Engineer: What stands out at this site is a phenylalanine in a loop, beside a glycine and close to helices that carry both greasy and charged side chains. The target is a DNA-binding domain-containing protein from Pseudomonadota, and the binder is a small helical protein.
Target sequence: MVEIEPAVADLAPTADQLTPYDEARLRLYLRLLDAEAEGADWREVARIVLKRDPAREPGRSRLCWSTHLSRARWIAGRCFGEAISPGTRKSRRK
Starting binder: MSLRELIELARKIIRKLEKSGKMPPEFVRILEKLVDEIAEEEDEDDEEDRRILMRLLEILRRAQ

Co-folded model of the target and the binder:
């Protein structure tokens, strides 16, 4: 199935509420969370999911990936009233 | 689990969370819209849609 996705900005929103940008990109956020759960390499995620070129633009691609992943996590936590647990300073994923 | 079964389960859980007041209305709206879009485009062999729904269900399950 083919879907036309909205353009991905260099940096995800940081507003403390859901934005129209987020509403249009919920699939993107879920894909990022799924790739994270699988331990995917961020370069491959940026290239495949975010359509960025980390070989050519590693700094921009890294920021695009990291900010959108952080946004996805925040949305998932706020969606249900469960706070993302701030007591675990950085939950080690690796 | 088939794509259709994932869609039905997602709808059920979203409604339960809405009725319990645990999910803000704007999130109910966008999640129902996403699930409806997947259902409208239903292709039982669409692995990406299946993975998206499986990820959503994992997130929703933690909220229950």
């Amino acid at each position: 199935m083919v879907e036309i996705e909205p353009a991905v900005a260099d940096l995800a929103p940081t507003a403390d509420q859901l934005t129209p940008y987020d509403e249009a990109r919920l699939r993107l956020y879920l894909r990022l969370l799924d790739a994270e759960a699988e331990g995917a390499d961020w370069r491959e995620v940026a290239r495949i999911v975010l359509k960025r070129d980390p070989a050519r633009e590693p700094g921009r691609s890294r920021l695009c990936w990291s900010t959108h992943l952080s946004r996805a996590r925040w949305i998932a936590g706020r969606c249900f009233g469960e706070a993302i647990s701030p007591g675990t300073r950085k939950s080690r994923r690796k | 689990m088939s794509l259709r079964e994932l869609i039905e389960l997602a709808r059920k859980i979203i409604r339960k969370l809405e009725k319990s007041g645990k999910m803000p209305p704007e999130f109910v709206r966008i999640l129902e819209k996403l699930v409806d879009e997947i259902a409208e485009e239903e292709d039982e062999d669409d692995e990406e849609d299946r993975r998206i729904l499986m990820r959503l269900l994992e997130i929703l399950r933690r909220a229950q």
How does the starting binder meet that phenylalanine?

Analyst: The target's Phe80 sits against the binder's Met23, Ile59, Leu60 and Ala63. Nearby, the binder's Phe27 reaches target Leu18, Ile75 and Cys79. Farther along, charges pair up: binder Glu41 and Asp49 with target Arg27, binder Glu48 with target Arg31, and binder Arg51 and Arg55 with target Asp34. The structures, like every effect on binding discussed here, come from a structure prediction model's assessment of the interface, not from measurement.

Engineer: Take Leu31 to Phe, in the binder's second helix. Leu31 only grazes target Leu26 and Cys79. Is this mutant worse at binding the target than the baseline, which is the starting binder?

Analyst: No, it is predicted to be better, and it becomes the baseline. Phe31 rests firmly against Leu26 and Cys79, and the binder's Pro24 now reaches Cys79 too. The likely reason is that a larger, aromatic side chain covers more of this greasy patch.

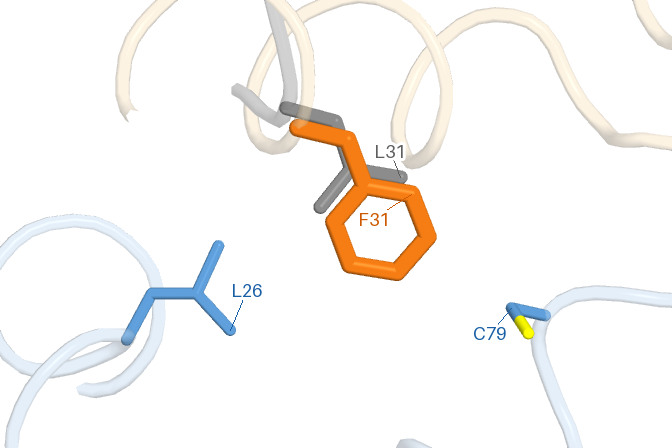
Close-up of Leu31 to Phe, with the old side chain in gray, the new one in orange, and target Leu26 and Cys79 in blue. Throughout, dashed lines are the polar contacts of just the one model drawn; the text counts only contacts that most of the models share.

Engineer: Next, a double mutant: Phe27 to Ala in the second helix and Glu48 to Asn in the third. Phe27 lies against target Leu18, Ile75, Arg78 and Cys79, while Glu48 forms a salt bridge with target Arg31. Does the pair weaken binding?

Analyst: Yes, by a large margin in the prediction, so the baseline stays. Ala27 keeps only Cys79, and Asn48 has no lasting contact with the target. Lost greasy surface and a lost charge pair could both contribute; this mutant alone can't divide the blame.

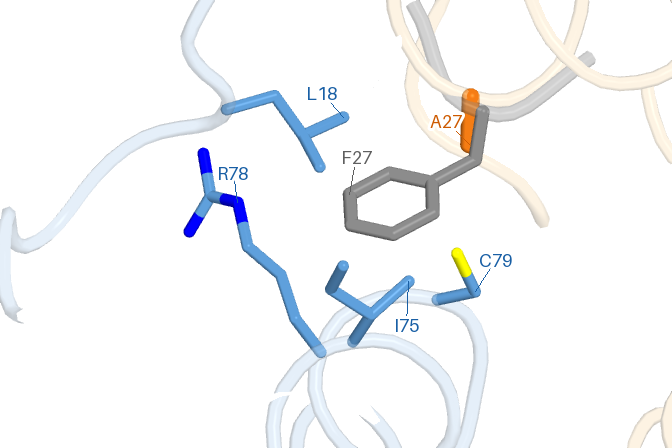
Close-up of Phe27 to Ala beside target Leu18, Ile75, Arg78 and Cys79.

Engineer: What about Leu56 to His, in the third helix? Leu56 makes only light contact with target Leu30. For binding to the target, is it an upgrade or a downgrade?

Analyst: A downgrade, and a large one as predicted; the baseline stays. Oddly, His56 touches Leu30 more fully than Leu56 does, though Pro24 loses Cys79. The contacts don't account for so large a drop, but a polar ring against a greasy leucine is a plausible part of it.

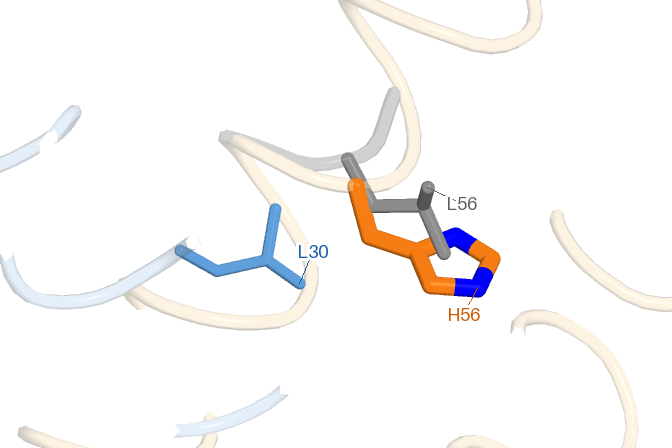
Close-up of Leu56 to His beside target Leu30.

Engineer: Now Asp49 to Asn with Ala63 to Gly, both in the third helix. Asp49 has a salt bridge with target Arg27, and Ala63 sits against target Phe80. Is the mutant predicted to strengthen or weaken binding to the target?

Analyst: Predicted to strengthen it, so it becomes the baseline. Asn49 holds Arg27 through a hydrogen bond, and Gly63 only skims Phe80. Elsewhere, the binder's Leu17 now meets Phe80 and its Glu37 forms a salt bridge with Arg27. Those new contacts may outweigh what is given up, but neither substitution can claim the gain.

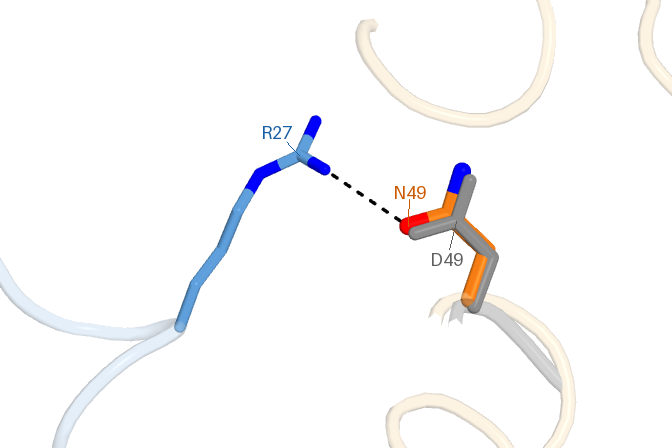
Close-up of Asp49 to Asn beside target Arg27.

Engineer: That puts Glu37 in play. Try Glu37 to Met, in the second helix, with Leu56 to Thr. Glu37 pairs with target Arg27, and Leu56 lightly touches target Leu30. Is this mutant worse than the baseline?

Analyst: Yes, it is predicted to be worse, and the baseline stays. Met37 makes no lasting contact with the target, while Thr56 still just brushes Leu30. Losing a negative charge opposite an arginine probably hurts, though the Thr substitution may share the cost.

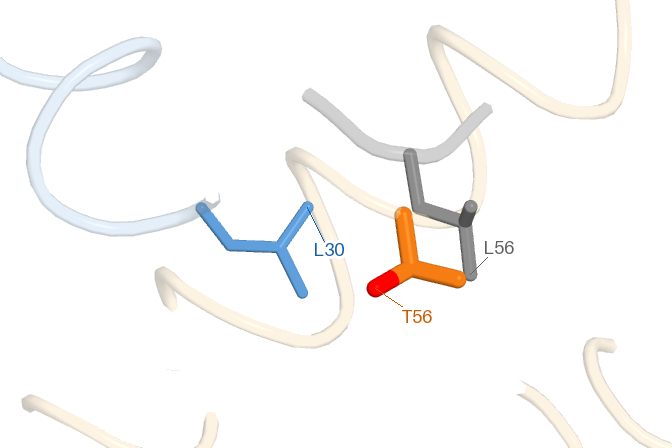
Close-up of Leu56 to Thr beside target Leu30.

Engineer: Consider Phe31 to Tyr and Leu34 to Arg, both in the second helix. Phe31 covers target Leu26 and Cys79; Leu34 lies against target Leu26 and Arg27. Does this pair weaken binding?

Analyst: Yes, severely, according to the prediction, and the baseline stays. The binder can no longer be placed reliably on the target, so no new contacts can be read. Arg34 would bring positive charge close to Arg27, a likely source of repulsion, but Tyr31 is not cleared of blame.

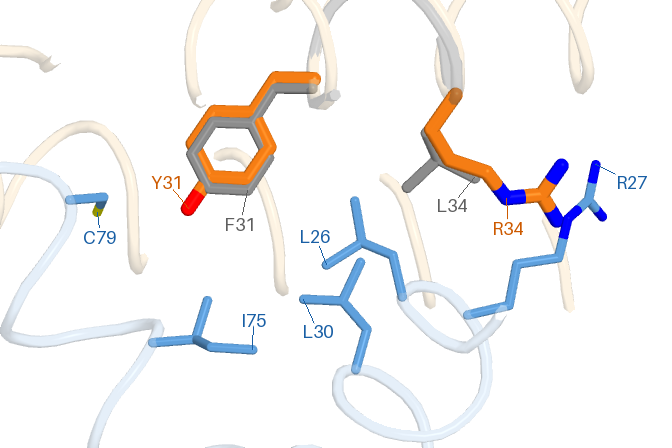
Phe31 to Tyr and Leu34 to Arg, with the mutant laid onto the earlier design's pose, near target Leu26, Arg27, Leu30, Ile75 and Cys79.

Engineer: In the third helix, take Arg51 to Thr with Ile59 to Ala. Arg51 has a salt bridge with target Asp34, and Ile59 lies against target Ala76 and Phe80. Upgrade or downgrade?

Analyst: A downgrade, predicted to be large; the baseline stays. Thr51 has no lasting target contact, and Ala59 keeps Phe80 but loses Ala76. Leu60 meets Phe80 more fully, without making up the difference. The lost charge pair and the smaller greasy side chain are both reasonable suspects.

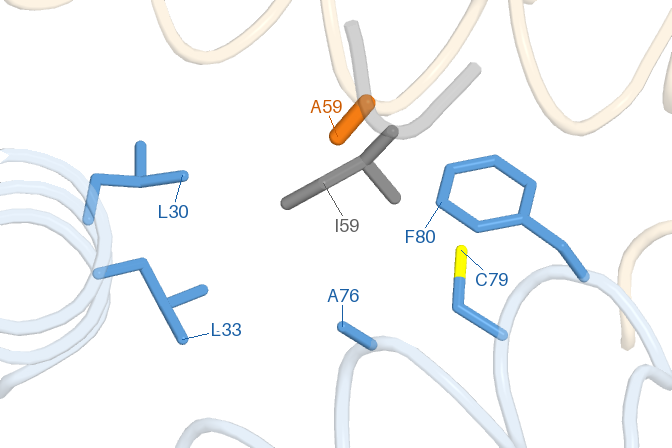
Close-up of Ile59 to Ala beside target Leu30, Leu33, Ala76, Cys79 and Phe80.

Engineer: Stay at that position with Ile59 to Glu, plus Leu60 to Tyr. Ile59 touches target Ala76 and Phe80, and Leu60 only skims Phe80. Is binding predicted to strengthen or weaken?

Analyst: Predicted to weaken, so the baseline stays. Glu59 lies against target Leu33 and Phe80, and Tyr60 gains a fuller contact with Phe80. Phe31 also reaches Ile75 and Leu56 reaches Phe80, while Glu26 loses Leu18. More contacts, then, but a worse prediction; a charge set among greasy side chains is one likely cause.

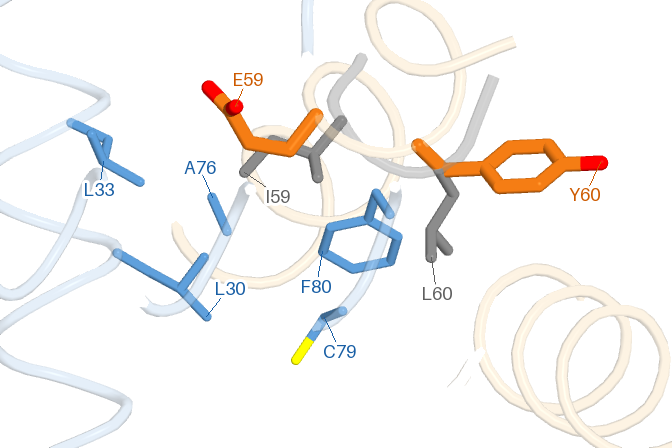
Close-up of Ile59 to Glu and Leu60 to Tyr beside target Leu30, Leu33, Ala76, Cys79 and Phe80.

Engineer: Now Glu26 to Met, in the second helix, and Arg51 to Asn. Glu26 touches target Leu18, and Arg51 pairs with target Asp34. Is this mutant worse than the baseline?

Analyst: Yes, it is predicted to be far worse, and the baseline stays. Met26 keeps Leu18, but Asn51 scarcely reaches Asp34. The missing positive charge opposite Asp34 is the more visible loss, although the two substitutions are not separated.

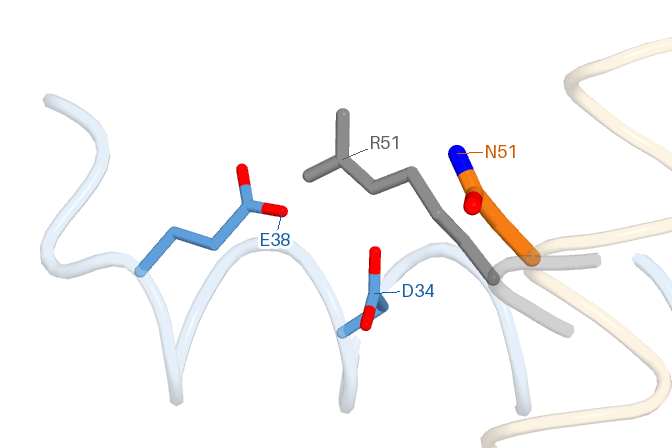
Close-up of Arg51 to Asn beside target Asp34 and Glu38.

Engineer: The other arginine facing Asp34 is Arg55. Try Arg55 to Gln with Leu60 to Asn, both in the third helix. Arg55 forms a salt bridge with Asp34 and lies along target Leu30 and Leu33; Leu60 grazes target Phe80. Does the pair weaken binding?

Analyst: Yes, strongly in the prediction, and the baseline stays. Gln55 still touches Leu30, Leu33 and Asp34, but without the salt bridge. Asn60 lies against Phe80, and Phe31 gains Ile75 and Phe80. Against that, Glu37 loses Arg27, Ile52 loses Arg31, and binder Glu41 comes near target Glu3, a like charge. Lost charge pairing is the likeliest theme, with no single culprit.

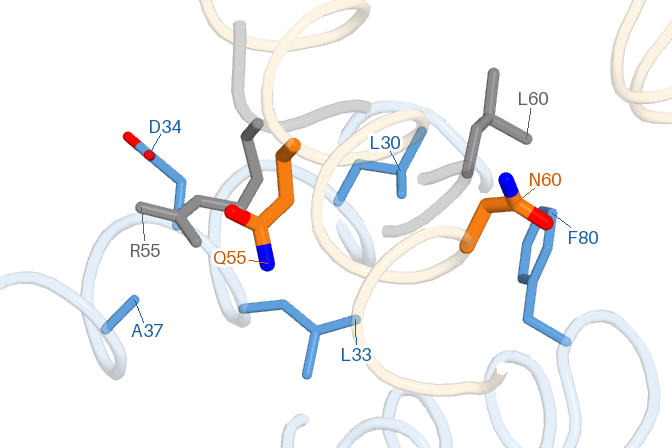
Close-up of Arg55 to Gln and Leu60 to Asn beside target Leu30, Leu33, Asp34, Ala37 and Phe80.

Engineer: Back to the second helix with Phe27 to Asn, joined by Ile52 to Phe in the third. Phe27 covers target Leu18, Ile75, Arg78 and Cys79; Ile52 lies against target Arg27, Leu30 and Arg31. Upgrade or downgrade?

Analyst: A downgrade, again predicted to be large, and the baseline stays. The placement of the binder becomes too uncertain to read contacts. A small polar side chain probably suits the greasy pocket around Phe27 poorly, but the Ile52 substitution could also be at fault.

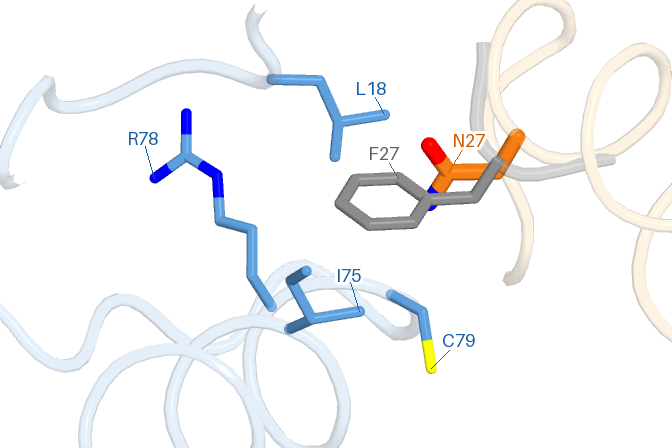
Phe27 to Asn, with the mutant laid onto the earlier design's pose, near target Leu18, Ile75, Arg78 and Cys79.

Engineer: Try Lys22 to Trp, in the loop before the second helix, with Gly63 to Ile near the end of the third. Lys22 lightly touches target Cys79, Phe80 and Gly81, and Gly63 skims Phe80. Is binding predicted to strengthen or weaken?

Analyst: Predicted to weaken, and the baseline stays. Trp22 turns to target Ile84 and Ser85, and Ile63 lies against Phe80, but Leu17 loses Phe80. The added bulk may disturb a contact already in place; which substitution does so is unclear.

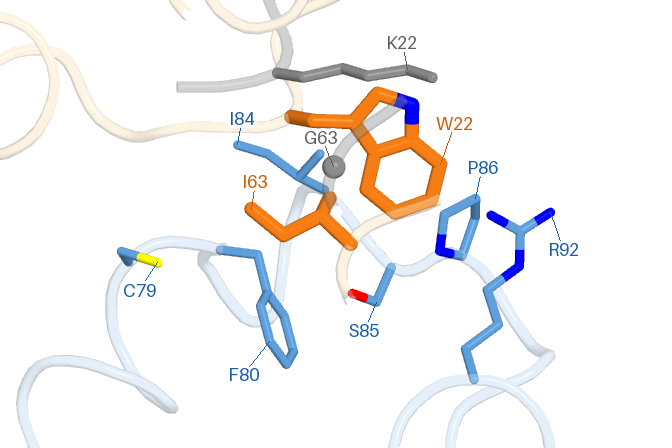
Close-up of Lys22 to Trp and Gly63 to Ile beside target Cys79, Phe80, Ile84, Ser85, Pro86 and Arg92.

Engineer: Take Phe27 to Leu by itself. Phe27 touches target Leu18, Ile75, Arg78 and Cys79. Is this mutant worse than the baseline?

Analyst: Yes, it is predicted to be worse, so the baseline stays. Leu27 keeps Leu18, Arg78 and Cys79 but loses Ile75. Ile59 gains Cys79, while Leu17 loses Phe80. With no second substitution to confuse matters, this suggests that greasy character alone isn't enough here: the larger aromatic side chain matters.

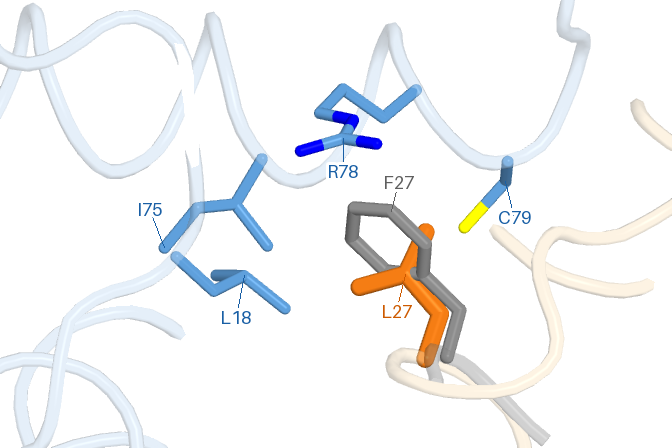
Close-up of Phe27 to Leu beside target Leu18, Ile75, Arg78 and Cys79.

Engineer: Now Pro24 to Lys, in the loop, with Glu58 to Arg in the third helix. Pro24 lies against target Cys79, and Glu58 has no lasting target contact. Does this weaken binding?

Analyst: No, it is predicted to strengthen it, and it becomes the baseline. The Lys24 side chain hydrogen-bonds to the backbone of Arg78, its backbone bonds with that of Cys79, and it also touches Phe80. Lys22 gains a backbone-to-backbone hydrogen bond with Gly81. Arg58 still has no lasting target contact, so the new bonds around Lys24 are the likelier source, though the two are not tested apart.

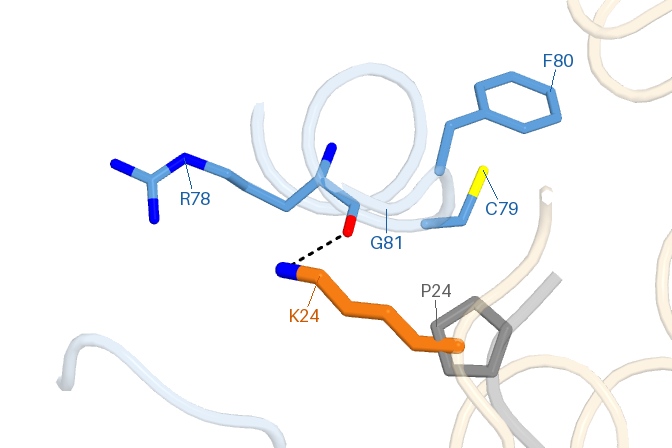
Close-up of Pro24 to Lys beside target Arg78, Cys79, Phe80 and Gly81.

Engineer: Next door, Met23 to Leu. Met23 lies against target Cys79 and Phe80. Upgrade or downgrade?

Analyst: Neither; a sideways move in the prediction, and the baseline stays. Leu23 touches the same two residues. One flexible greasy side chain replaces another of similar size, which probably explains the tie.

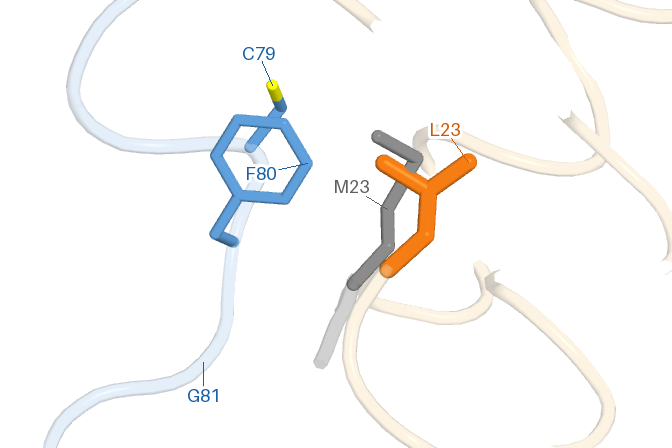
Close-up of Met23 to Leu beside target Cys79, Phe80 and Gly81.

Engineer: Try Glu48 to Leu with Asn49 back to Asp, both in the third helix. Glu48 has a salt bridge with target Arg31, and Asn49 a hydrogen bond with target Arg27. Is binding predicted to strengthen or weaken?

Analyst: Neither; predicted binding stays about the same, as does the baseline. Leu48 still lies against Arg31 without the charge pair, and Asp49 forms a salt bridge with Arg27, while Glu37 loses its own. One negative partner for Arg27 seems to stand in for another.

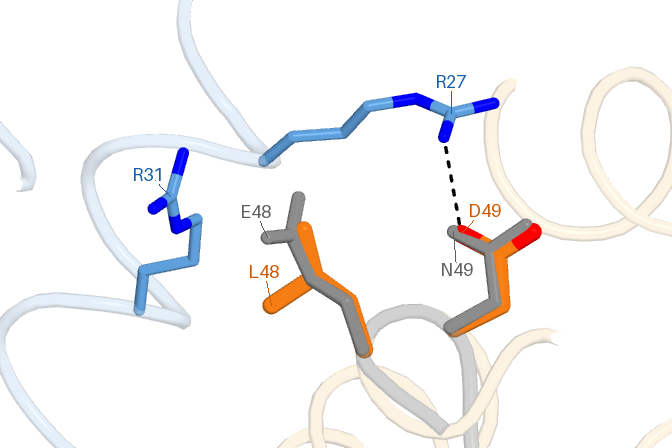
Close-up of Glu48 to Leu and Asn49 to Asp beside target Arg27 and Arg31.

Engineer: And Ile30 to Phe, in the second helix? Ile30 touches target Leu18, Glu23 and Leu26. Is this mutant worse than the baseline?

Analyst: No, it is predicted to be equivalent, and the baseline stays. Phe30 keeps those contacts and adds Asp22 and Ile75, and Lys33 gains a hydrogen bond to the backbone of Glu23. But Arg29 loses its salt bridge with Glu23, and Glu37 loses Arg27. More greasy contact and fewer charge pairs may roughly cancel.

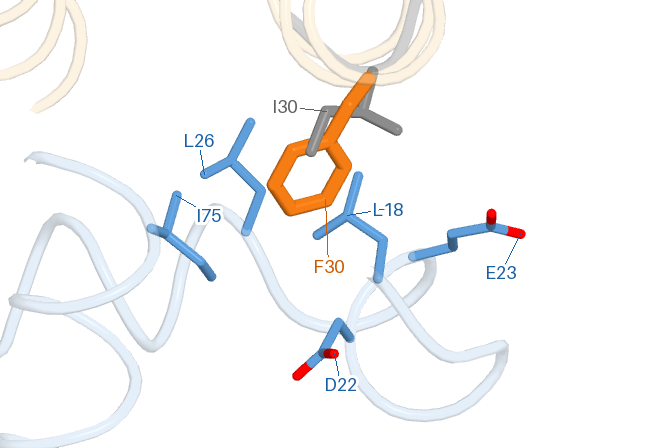
Close-up of Ile30 to Phe beside target Leu18, Asp22, Glu23, Leu26 and Ile75.

Engineer: Consider Glu26 to Pro, at the start of the second helix. Glu26 lies against target Leu18. Does this weaken binding?

Analyst: No, predicted binding looks unaffected, and the baseline stays. Pro26 has only a faint contact with Leu18, so that contact probably contributes little.

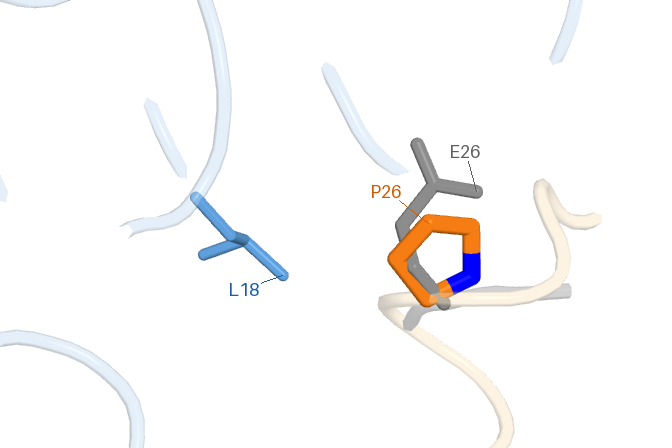
Close-up of Glu26 to Pro beside target Leu18.

Engineer: Then Glu48 to Leu alone. Glu48 touches target Arg31 and forms a salt bridge with it. Upgrade or downgrade?

Analyst: Neither; another sideways move by prediction, and the baseline stays. Leu48 keeps its contact with Arg31 but not the salt bridge. That charge pair seems dispensable, perhaps because the rest of the side chain's contact remains.

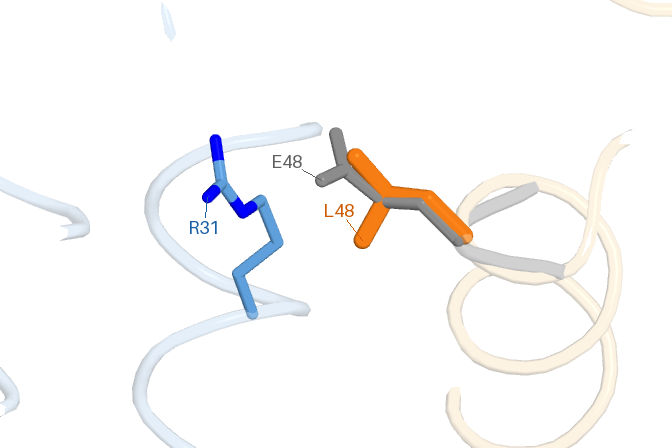
Close-up of Glu48 to Leu beside target Arg31.

Engineer: Which design is best overall, then?

Analyst: The baseline set by Pro24 to Lys with Glu58 to Arg. It also carries Leu31 to Phe, Asp49 to Asn and Ala63 to Gly, and is predicted to bind far better than the starting binder. Whether it binds in reality is unknown.
Final binder: MSLRELIELARKIIRKLEKSGKMKPEFVRIFEKLVDEIAEEEDEDDEENRRILMRLLRILRRGQ

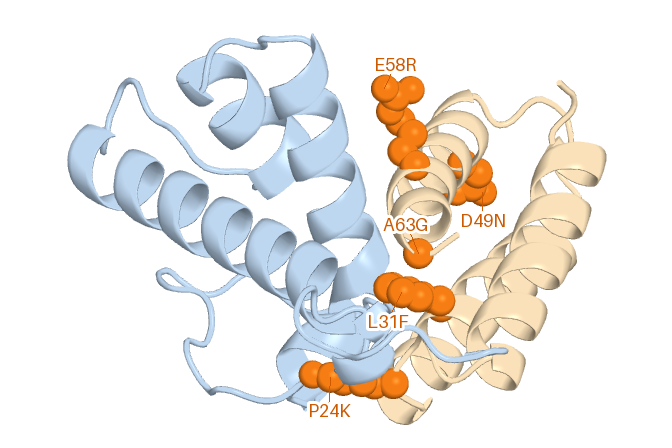
The whole final complex, with the target in pale blue, the binder in pale orange, and the side chains that differ from the start as orange spheres.

Engineer: So what does this target want from a binder?

Analyst: The predictions favor a large aromatic side chain at binder position 27, against target Leu18, Ile75, Arg78 and Cys79; even leucine falls short there. Phe also suits position 31, over Leu26 and Cys79. Near Phe80, position 23 accepts Met or Leu, and Lys at 24 looks useful for its hydrogen bonds to the target's backbone.

Engineer: And the charged side?

Analyst: Target Asp34 appears to want arginines at binder positions 51 and 55. Every mutant that removes one is predicted to be far worse, though always with a second substitution present. Target Arg27 favors acidic or hydrogen-bonding partners, such as Glu37, Glu41 and either Asn or Asp at 49. Positions 26, 30 and 48 are more forgiving: Pro, Phe and Leu, respectively, are tolerated there.

Engineer: What should be avoided?

Analyst: Avoid His at position 56, where leucine is favored. Be wary of shrinking or charging Ile59, and of placing Arg at 34 near Arg27, though those warnings come from paired substitutions. And don't judge by contacts alone: several mutants gain them and are still predicted to bind worse.